# A minibinder against a cyanobacterial EF-hand protein

The target is an EF-hand domain-containing protein from Cyanobacteriota.

Target sequence: MNTQLVNSLVQIIESLTPEERTLLFEQLRSKSIQVTAGVCGGQPRIRNTRIPVWTLVAFRQQGADDEELLRNYPSLTSSDLSAAWAYYEQHREEGDRAIAALDEDGDG

Starting binder: EDVADLSVEELAKKIIELAKDDSVSRSELRSILLYYLSQFEDEEEFISSAERLFNILENEIKSKSFSKSTKKILKYILKLIKIMLKFGGFR

Here is the predicted structure of the unmutated complex.
Amino acid sequence: MNTQLVNSLVQIIESLTPEERTLLFEQLRSKSIQVTAGVCGGQPRIRNTRIPVWTLVAFRQQGADDEELLRNYPSLTSSDLSAAWAYYEQHREEGDRAIAALDEDGDG
Amino acid sequence: EDVADLSVEELAKKIIELAKDDSVSRSELRSILLYYLSQFEDEEEFISSAERLFNILENEIKSKSFSKSTKKILKYILKLIKIMLKFGGFR
Repeated sequence: MNTQLVNSLVQIIESLTPEERTLLFEQLRSKSIQVTAGVCGGQPRIRNTRIPVWTLVAFRQQGADDEELLRNYPSLTSSDLSAAWAYYEQHREEGDRAIAALDEDGDG
Repeated sequence: EDVADLSVEELAKKIIELAKDDSVSRSELRSILLYYLSQFEDEEEFISSAERLFNILENEIKSKSFSKSTKKILKYILKLIKIMLKFGGFR
């Protein structure tokens, strides 16, 4: 682990204005999460994979932690999971509605 | 020995045995399910296999007497299958 590199990045980030910091995080997230019509039904997905954010969120709600998810999806990194969680927090109503729809098909 | 080589029927039996085994965690069950269903490259094969697995397990819960804890684990597995059918995520 390169502690000096991480410390230098923290110092650079701390020198940003609040607006620049927001822009930085938006650009980093847009590289990690993609929404494309016709891919995964238009669901948000990790980079260019076919792994939807809602699958990861739903499994996490069922008890899967980050270590388990990374083990089961070896193409993903910890940064990918952090981006998925951040995306869910910013699109909470959309994600909650999608996940809640699972229960409606089971009533009968 | 390799779970991927099992038929859907054989996997269903293995899941039921594992659900009765107190030493098997929910994490292990999630991993087995994901590993098995992720082997299908064709979407039609994935949907067919996942739906067949769901139906077998659902029928077992309805037709057989399981302890409360085993039934709870089996219903949990049914929910995981629903997540995969609804959103995808096999690759």

Nothing here has been assayed, and every structure and effect on binding is a model's prediction.

## The binder's tail and the surface around target Tyr73

The first mutant has lysine in place of Gly89, a residue in the binder's C-terminal tail whose backbone hydrogen-bonds to the target's Tyr73. Predicted binding is greatly reduced, so the starting design remains the template, the best design so far and the base for the next mutation. The lysine loses the hydrogen bond and only grazes target Arg50, Ile51 and Pro52. The tail may need a backbone shape that glycine adopts more easily than other residues.

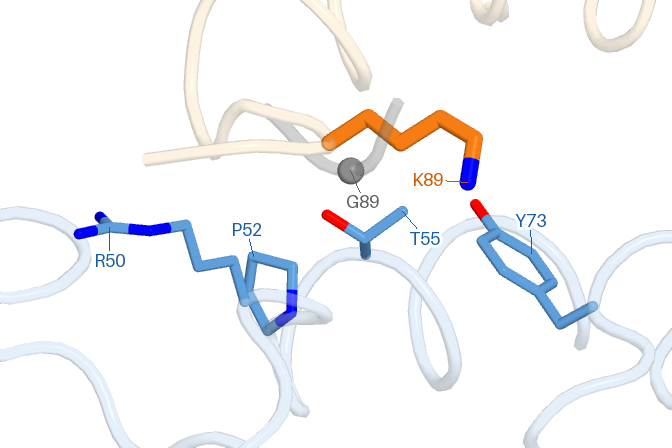
Lysine in place of Gly89 near target Arg50, Pro52, Thr55 and Tyr73, with the old residue gray, the new one orange and the target's residues blue. Here and below, any dashes link polar atoms that lie close in one sampled model; some don't hold up in repeat predictions, and the text doesn't count them.

In the binder's helix 2, isoleucine takes the place of Leu34, which rests against target Asn72 and Tyr73. This mutant ranks better and becomes the template. Ile34 keeps those partners and also reaches the target's Phe59. Since the two side chains are isomers, the gain probably comes from shape, with branching nearer the backbone suiting this aromatic patch.

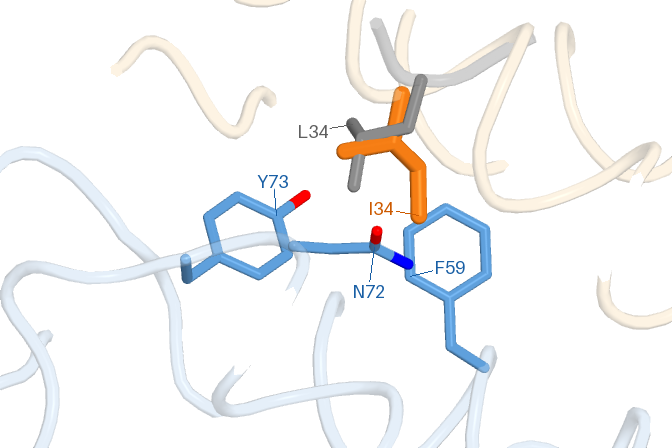
Isoleucine in place of Leu34, with target Phe59, Asn72 and Tyr73.

Next comes glutamate in place of Gly89, which in this template only brushes target Arg50, Pro52 and Tyr73. The modelled interaction gets weaker, and the mutation is dropped. Glu89 finds no lasting partner, and backbone hydrogen bonds disappear between binder Phe87 and target Gln43 and between binder Gly88 and target Thr55. With either charge disfavored here, a disturbed backbone is a likelier cause than simple electrostatics.

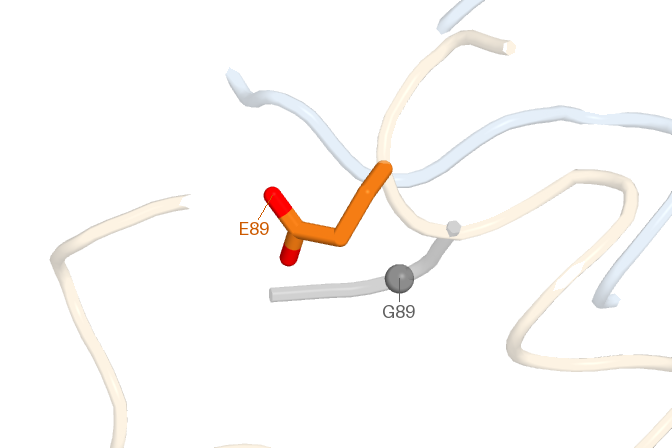
Glutamate in place of Gly89, with the old binder laid onto the new pose and no target residue near enough to draw.

Glutamine is tried in place of Arg91, whose positive charge lies near that of the target's Arg50. Predicted binding is essentially unchanged, and the template keeps arginine. Gln91 makes only glancing contact with Arg50, and the repulsion it removes presumably costs little at the end of a chain.

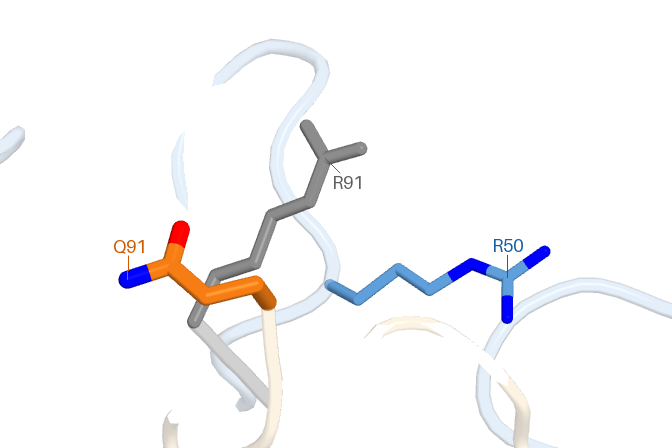
Glutamine in place of Arg91, beside target Arg50.

The next mutant carries valine in place of Phe90, which leans on the target's Arg50. It ranks about the same and is not kept. Val90 settles against target Ile51 and Tyr73 instead, while binder Ile83 loses touch with target Thr55, so gains and losses may cancel.

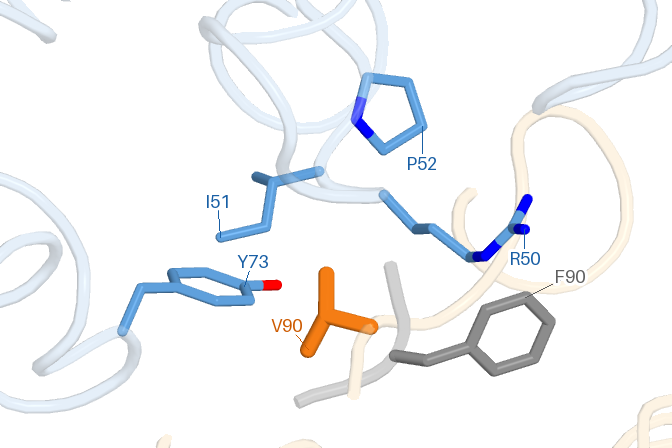
Valine in place of Phe90, with target Arg50, Ile51, Pro52 and Tyr73.

Tyrosine in place of Phe90 adds a hydroxyl to the ring that lies on target Arg50. The modelled interaction holds steady, and phenylalanine stays. The new ring meets the same arginine, and its hydroxyl apparently adds nothing useful.

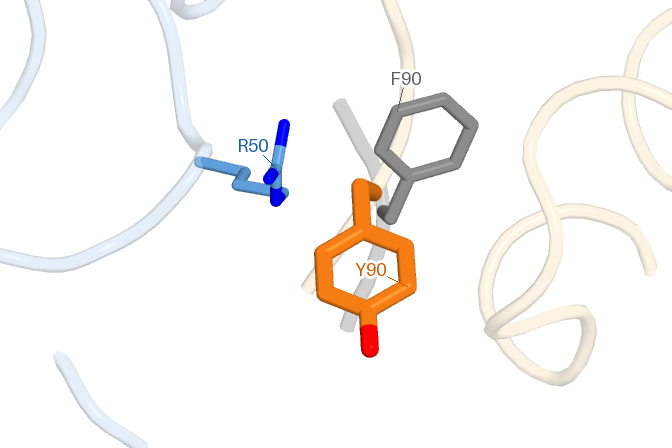
Tyrosine in place of Phe90, beside target Arg50.

## Binder helix 4 and the adjoining loop

In helix 4, asparagine takes the place of Leu80, which touches the target's Phe59 and Gln62. The mutation is predicted to boost binding and joins Ile34 in the template. Asn80 keeps only the contact with Phe59, and binder Arg30 now also lies against that ring, while binder Tyr76 gives up its hydrogen bond and packing with target Gln62. A smaller, polar residue may let its neighbors settle better around Phe59, though the contacts alone do not show why the trade pays.

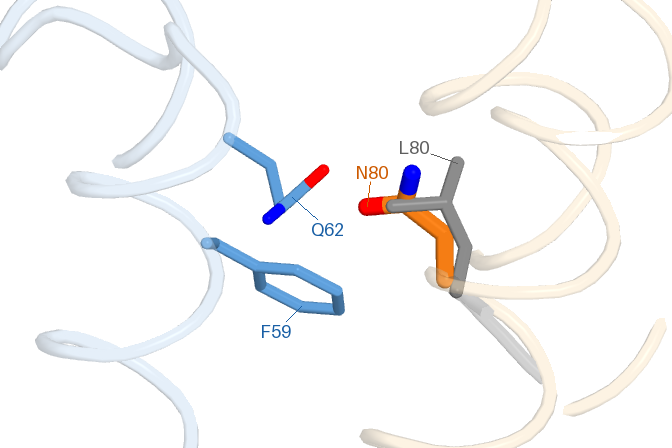
Asparagine in place of Leu80, with target Phe59 and Gln62.

Tyrosine in place of Phe90 returns on this new template, where the phenylalanine only skims target Arg50, Ile51 and Tyr73. Predicted binding is about the same, and the template stands. Tyr90 skims the same residues, as might be expected of a position at the margin of the interface.

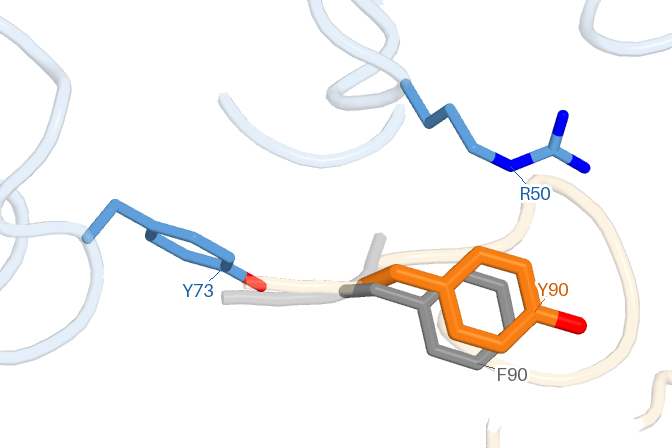
Tyrosine in place of Phe90, with target Arg50 and Tyr73.

Another mutant has leucine in place of Met84, which sits against the target's Phe59. It ranks roughly level with the template and is set aside. Leu84 preserves the contact, although the salt bridge from binder Lys86 to target Asp105 is lost. A medium-sized aliphatic side chain seems sufficient here.

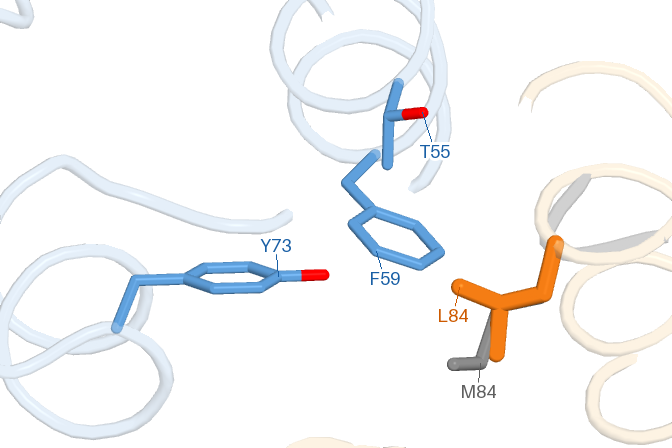
Leucine in place of Met84, with target Thr55, Phe59 and Tyr73.

Aspartate goes in place of Gly89, whose backbone in this template hydrogen-bonds to target Tyr73. By the model, the mutant is less likely to bind, so glycine stays. Asp89 both hydrogen-bonds to Tyr73 and lies against it, and binder Phe90 gains contact with target Arg50, so the contacts do not explain the decline. As with lysine and glutamate, the cost may lie in giving up glycine's backbone freedom.

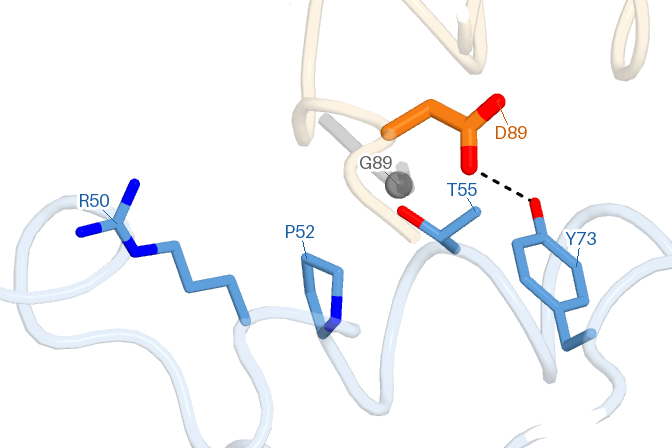
Aspartate in place of Gly89, with target Arg50, Pro52, Thr55 and Tyr73.

## The side chains around target Phe59

Tyrosine is put in place of Ile83, which nestles against target Thr55, Ala58 and Phe59. The mutant ranks far worse and is discarded. Tyr83 keeps Ala58 and Phe59, extends to target Gln62, Ile99 and Leu102, and hydrogen-bonds to target Asp103. However, the binder loses the hydrogen bonds from its Arg30 to Gln62 and from its Phe87 to Gln43, along with its Lys86 salt bridge. The large ring probably gains its own contacts by displacing those of its neighbors.

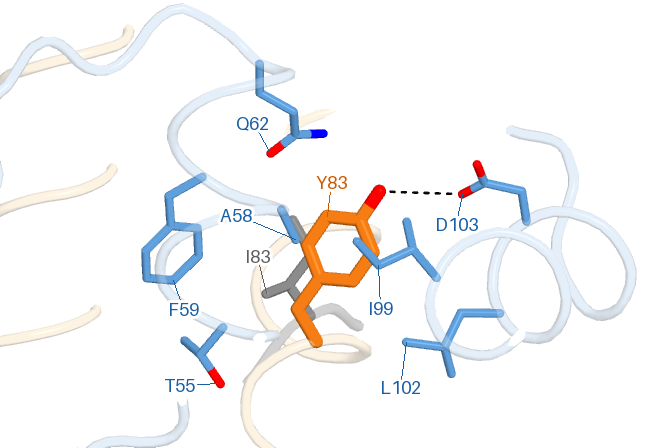
Tyrosine in place of Ile83, among target Thr55, Ala58, Phe59, Gln62, Ile99, Leu102 and Asp103.

On helix 2, tyrosine takes the place of Arg30, which lies along target Phe59 and Ala64, hydrogen-bonds to the backbone of target Gln62 and forms a salt bridge with target Glu68. The modelled interaction gets much weaker, and arginine is retained. Tyr30 scarcely reaches Glu68, and binder Ile34 parts from target Phe59 and Tyr73. A rigid, neutral ring seemingly cannot replace a long, flexible chain with a charged tip.

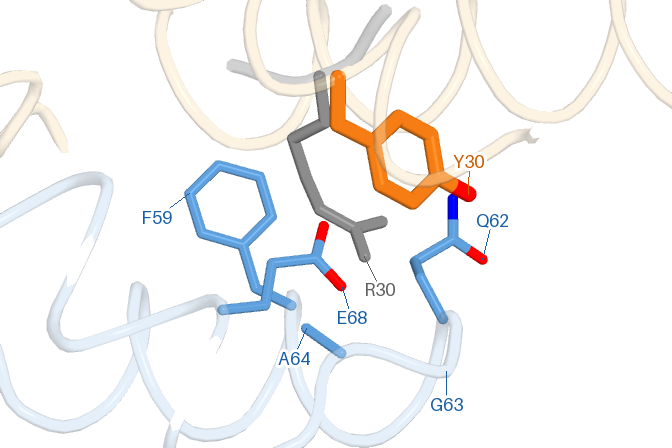
Tyrosine in place of Arg30, with target Phe59, Gln62, Gly63, Ala64 and Glu68.

The following mutant has tryptophan in place of Met84, a packing partner of target Phe59. This is predicted to diminish binding sharply, and methionine stays. Trp84 still meets Phe59 and adds a hydrogen bond to target Tyr73, and binder Tyr76 regains contact with target Gln62. Yet binder Arg30 loses its hold on target Gln62 and Ala64, and binder Ile34 leaves Phe59. Given that leucine is tolerated, bulk is the likely problem.

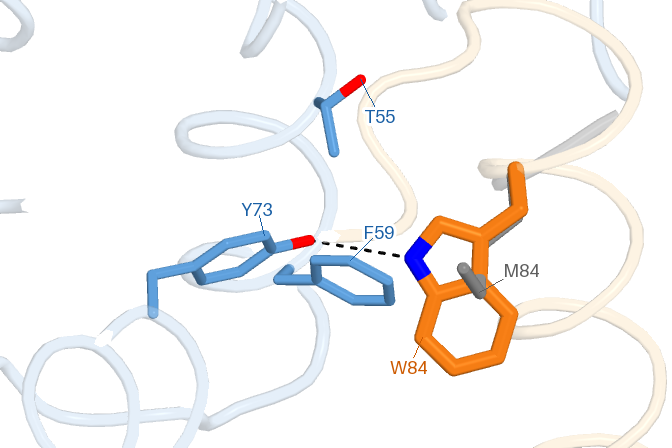
Tryptophan in place of Met84, with target Thr55, Phe59 and Tyr73.

## The contacts at target Leu102, Thr55 and Asn72

Leucine is tried in place of Lys82, which hydrogen-bonds to the backbone of target Leu102 and touches target Gly106. Predicted binding hardly changes, and the template keeps lysine. Leu82 only brushes Leu102, which suggests that the lost hydrogen bond contributes little.

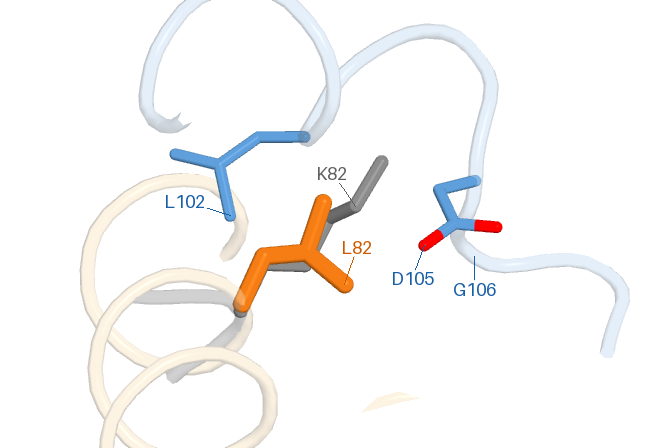
Leucine in place of Lys82, with target Leu102, Asp105 and Gly106.

In the tail, leucine takes the place of Gly88, whose backbone hydrogen-bonds to target Thr55. The mutant ranks worse and is not carried forward. Leu88 keeps that bond and binder Arg91 comes to rest on target Tyr73, but binder Gly89 loses its backbone hydrogen bond to Tyr73. The added side chain may bend the tail away from its preferred path.

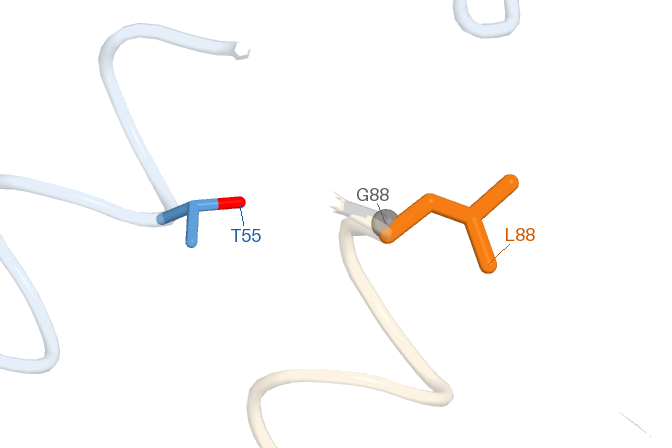
Leucine in place of Gly88, beside target Thr55.

Phenylalanine goes in place of Ile34, which contacts target Phe59, Asn72 and Tyr73. By the model, this mutant is far less likely to bind, and isoleucine remains. Phe34 touches the same residues and binder Phe87 gains target Ala58, but the hydrogen bond from binder Ser31 to target Asn72 and the salt bridge from binder Lys86 to target Asp105 are lost. A site that accepts leucine and prefers isoleucine is probably too tight for a ring.

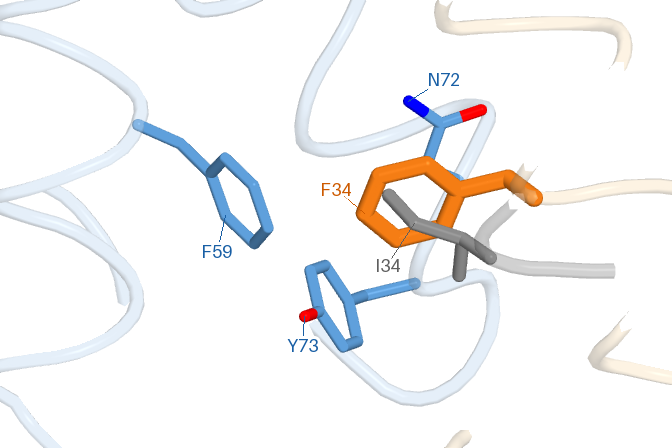
Phenylalanine in place of Ile34, with target Phe59, Asn72 and Tyr73.

## The interface as a whole

The best design carries isoleucine in place of Leu34 and asparagine in place of Leu80, and its predicted binding is far better than that of the starting binder. The model is confident of its interface.

Final binder: EDVADLSVEELAKKIIELAKDDSVSRSELRSILIYYLSQFEDEEEFISSAERLFNILENEIKSKSFSKSTKKILKYILKNIKIMLKFGGFR

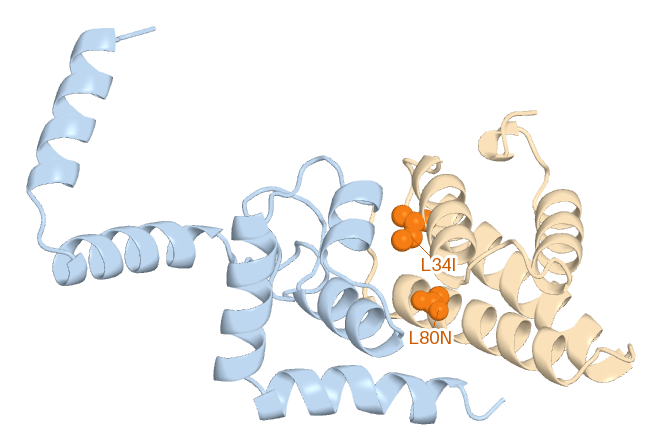
The whole final complex, with the target pale blue, the binder pale orange and the side chains that differ from the start as orange spheres.

The predictions favor a binder that surrounds the target's Phe59 with side chains of modest size: isoleucine at 34 and 83, asparagine at 80, and methionine or leucine at 84. They also favor arginine at 30, which can both lie along Phe59 and pair with target Glu68. The aromatic replacements tried at 30, 34, 83 and 84 all greatly reduce predicted binding, even when they add contacts.

In the modelled complex, binder Phe87 fits among target Trp54, Thr55, Ala98, Ile99 and Leu102. The binder's Ser27 and Ser31 supply hydrogen bonds, and its Lys79 and Lys86 pair with target Asp103 and Asp105. These positions are never mutated, so their importance is inferred from structure alone.

In the tail, the predictions favor glycine at 88 and 89, where the backbone itself bonds to target Thr55 and Tyr73, and they disfavor leucine at 88 and either charge at 89. Binder positions 82, 90 and 91 tolerate the mutations tried but show no predicted gain from them.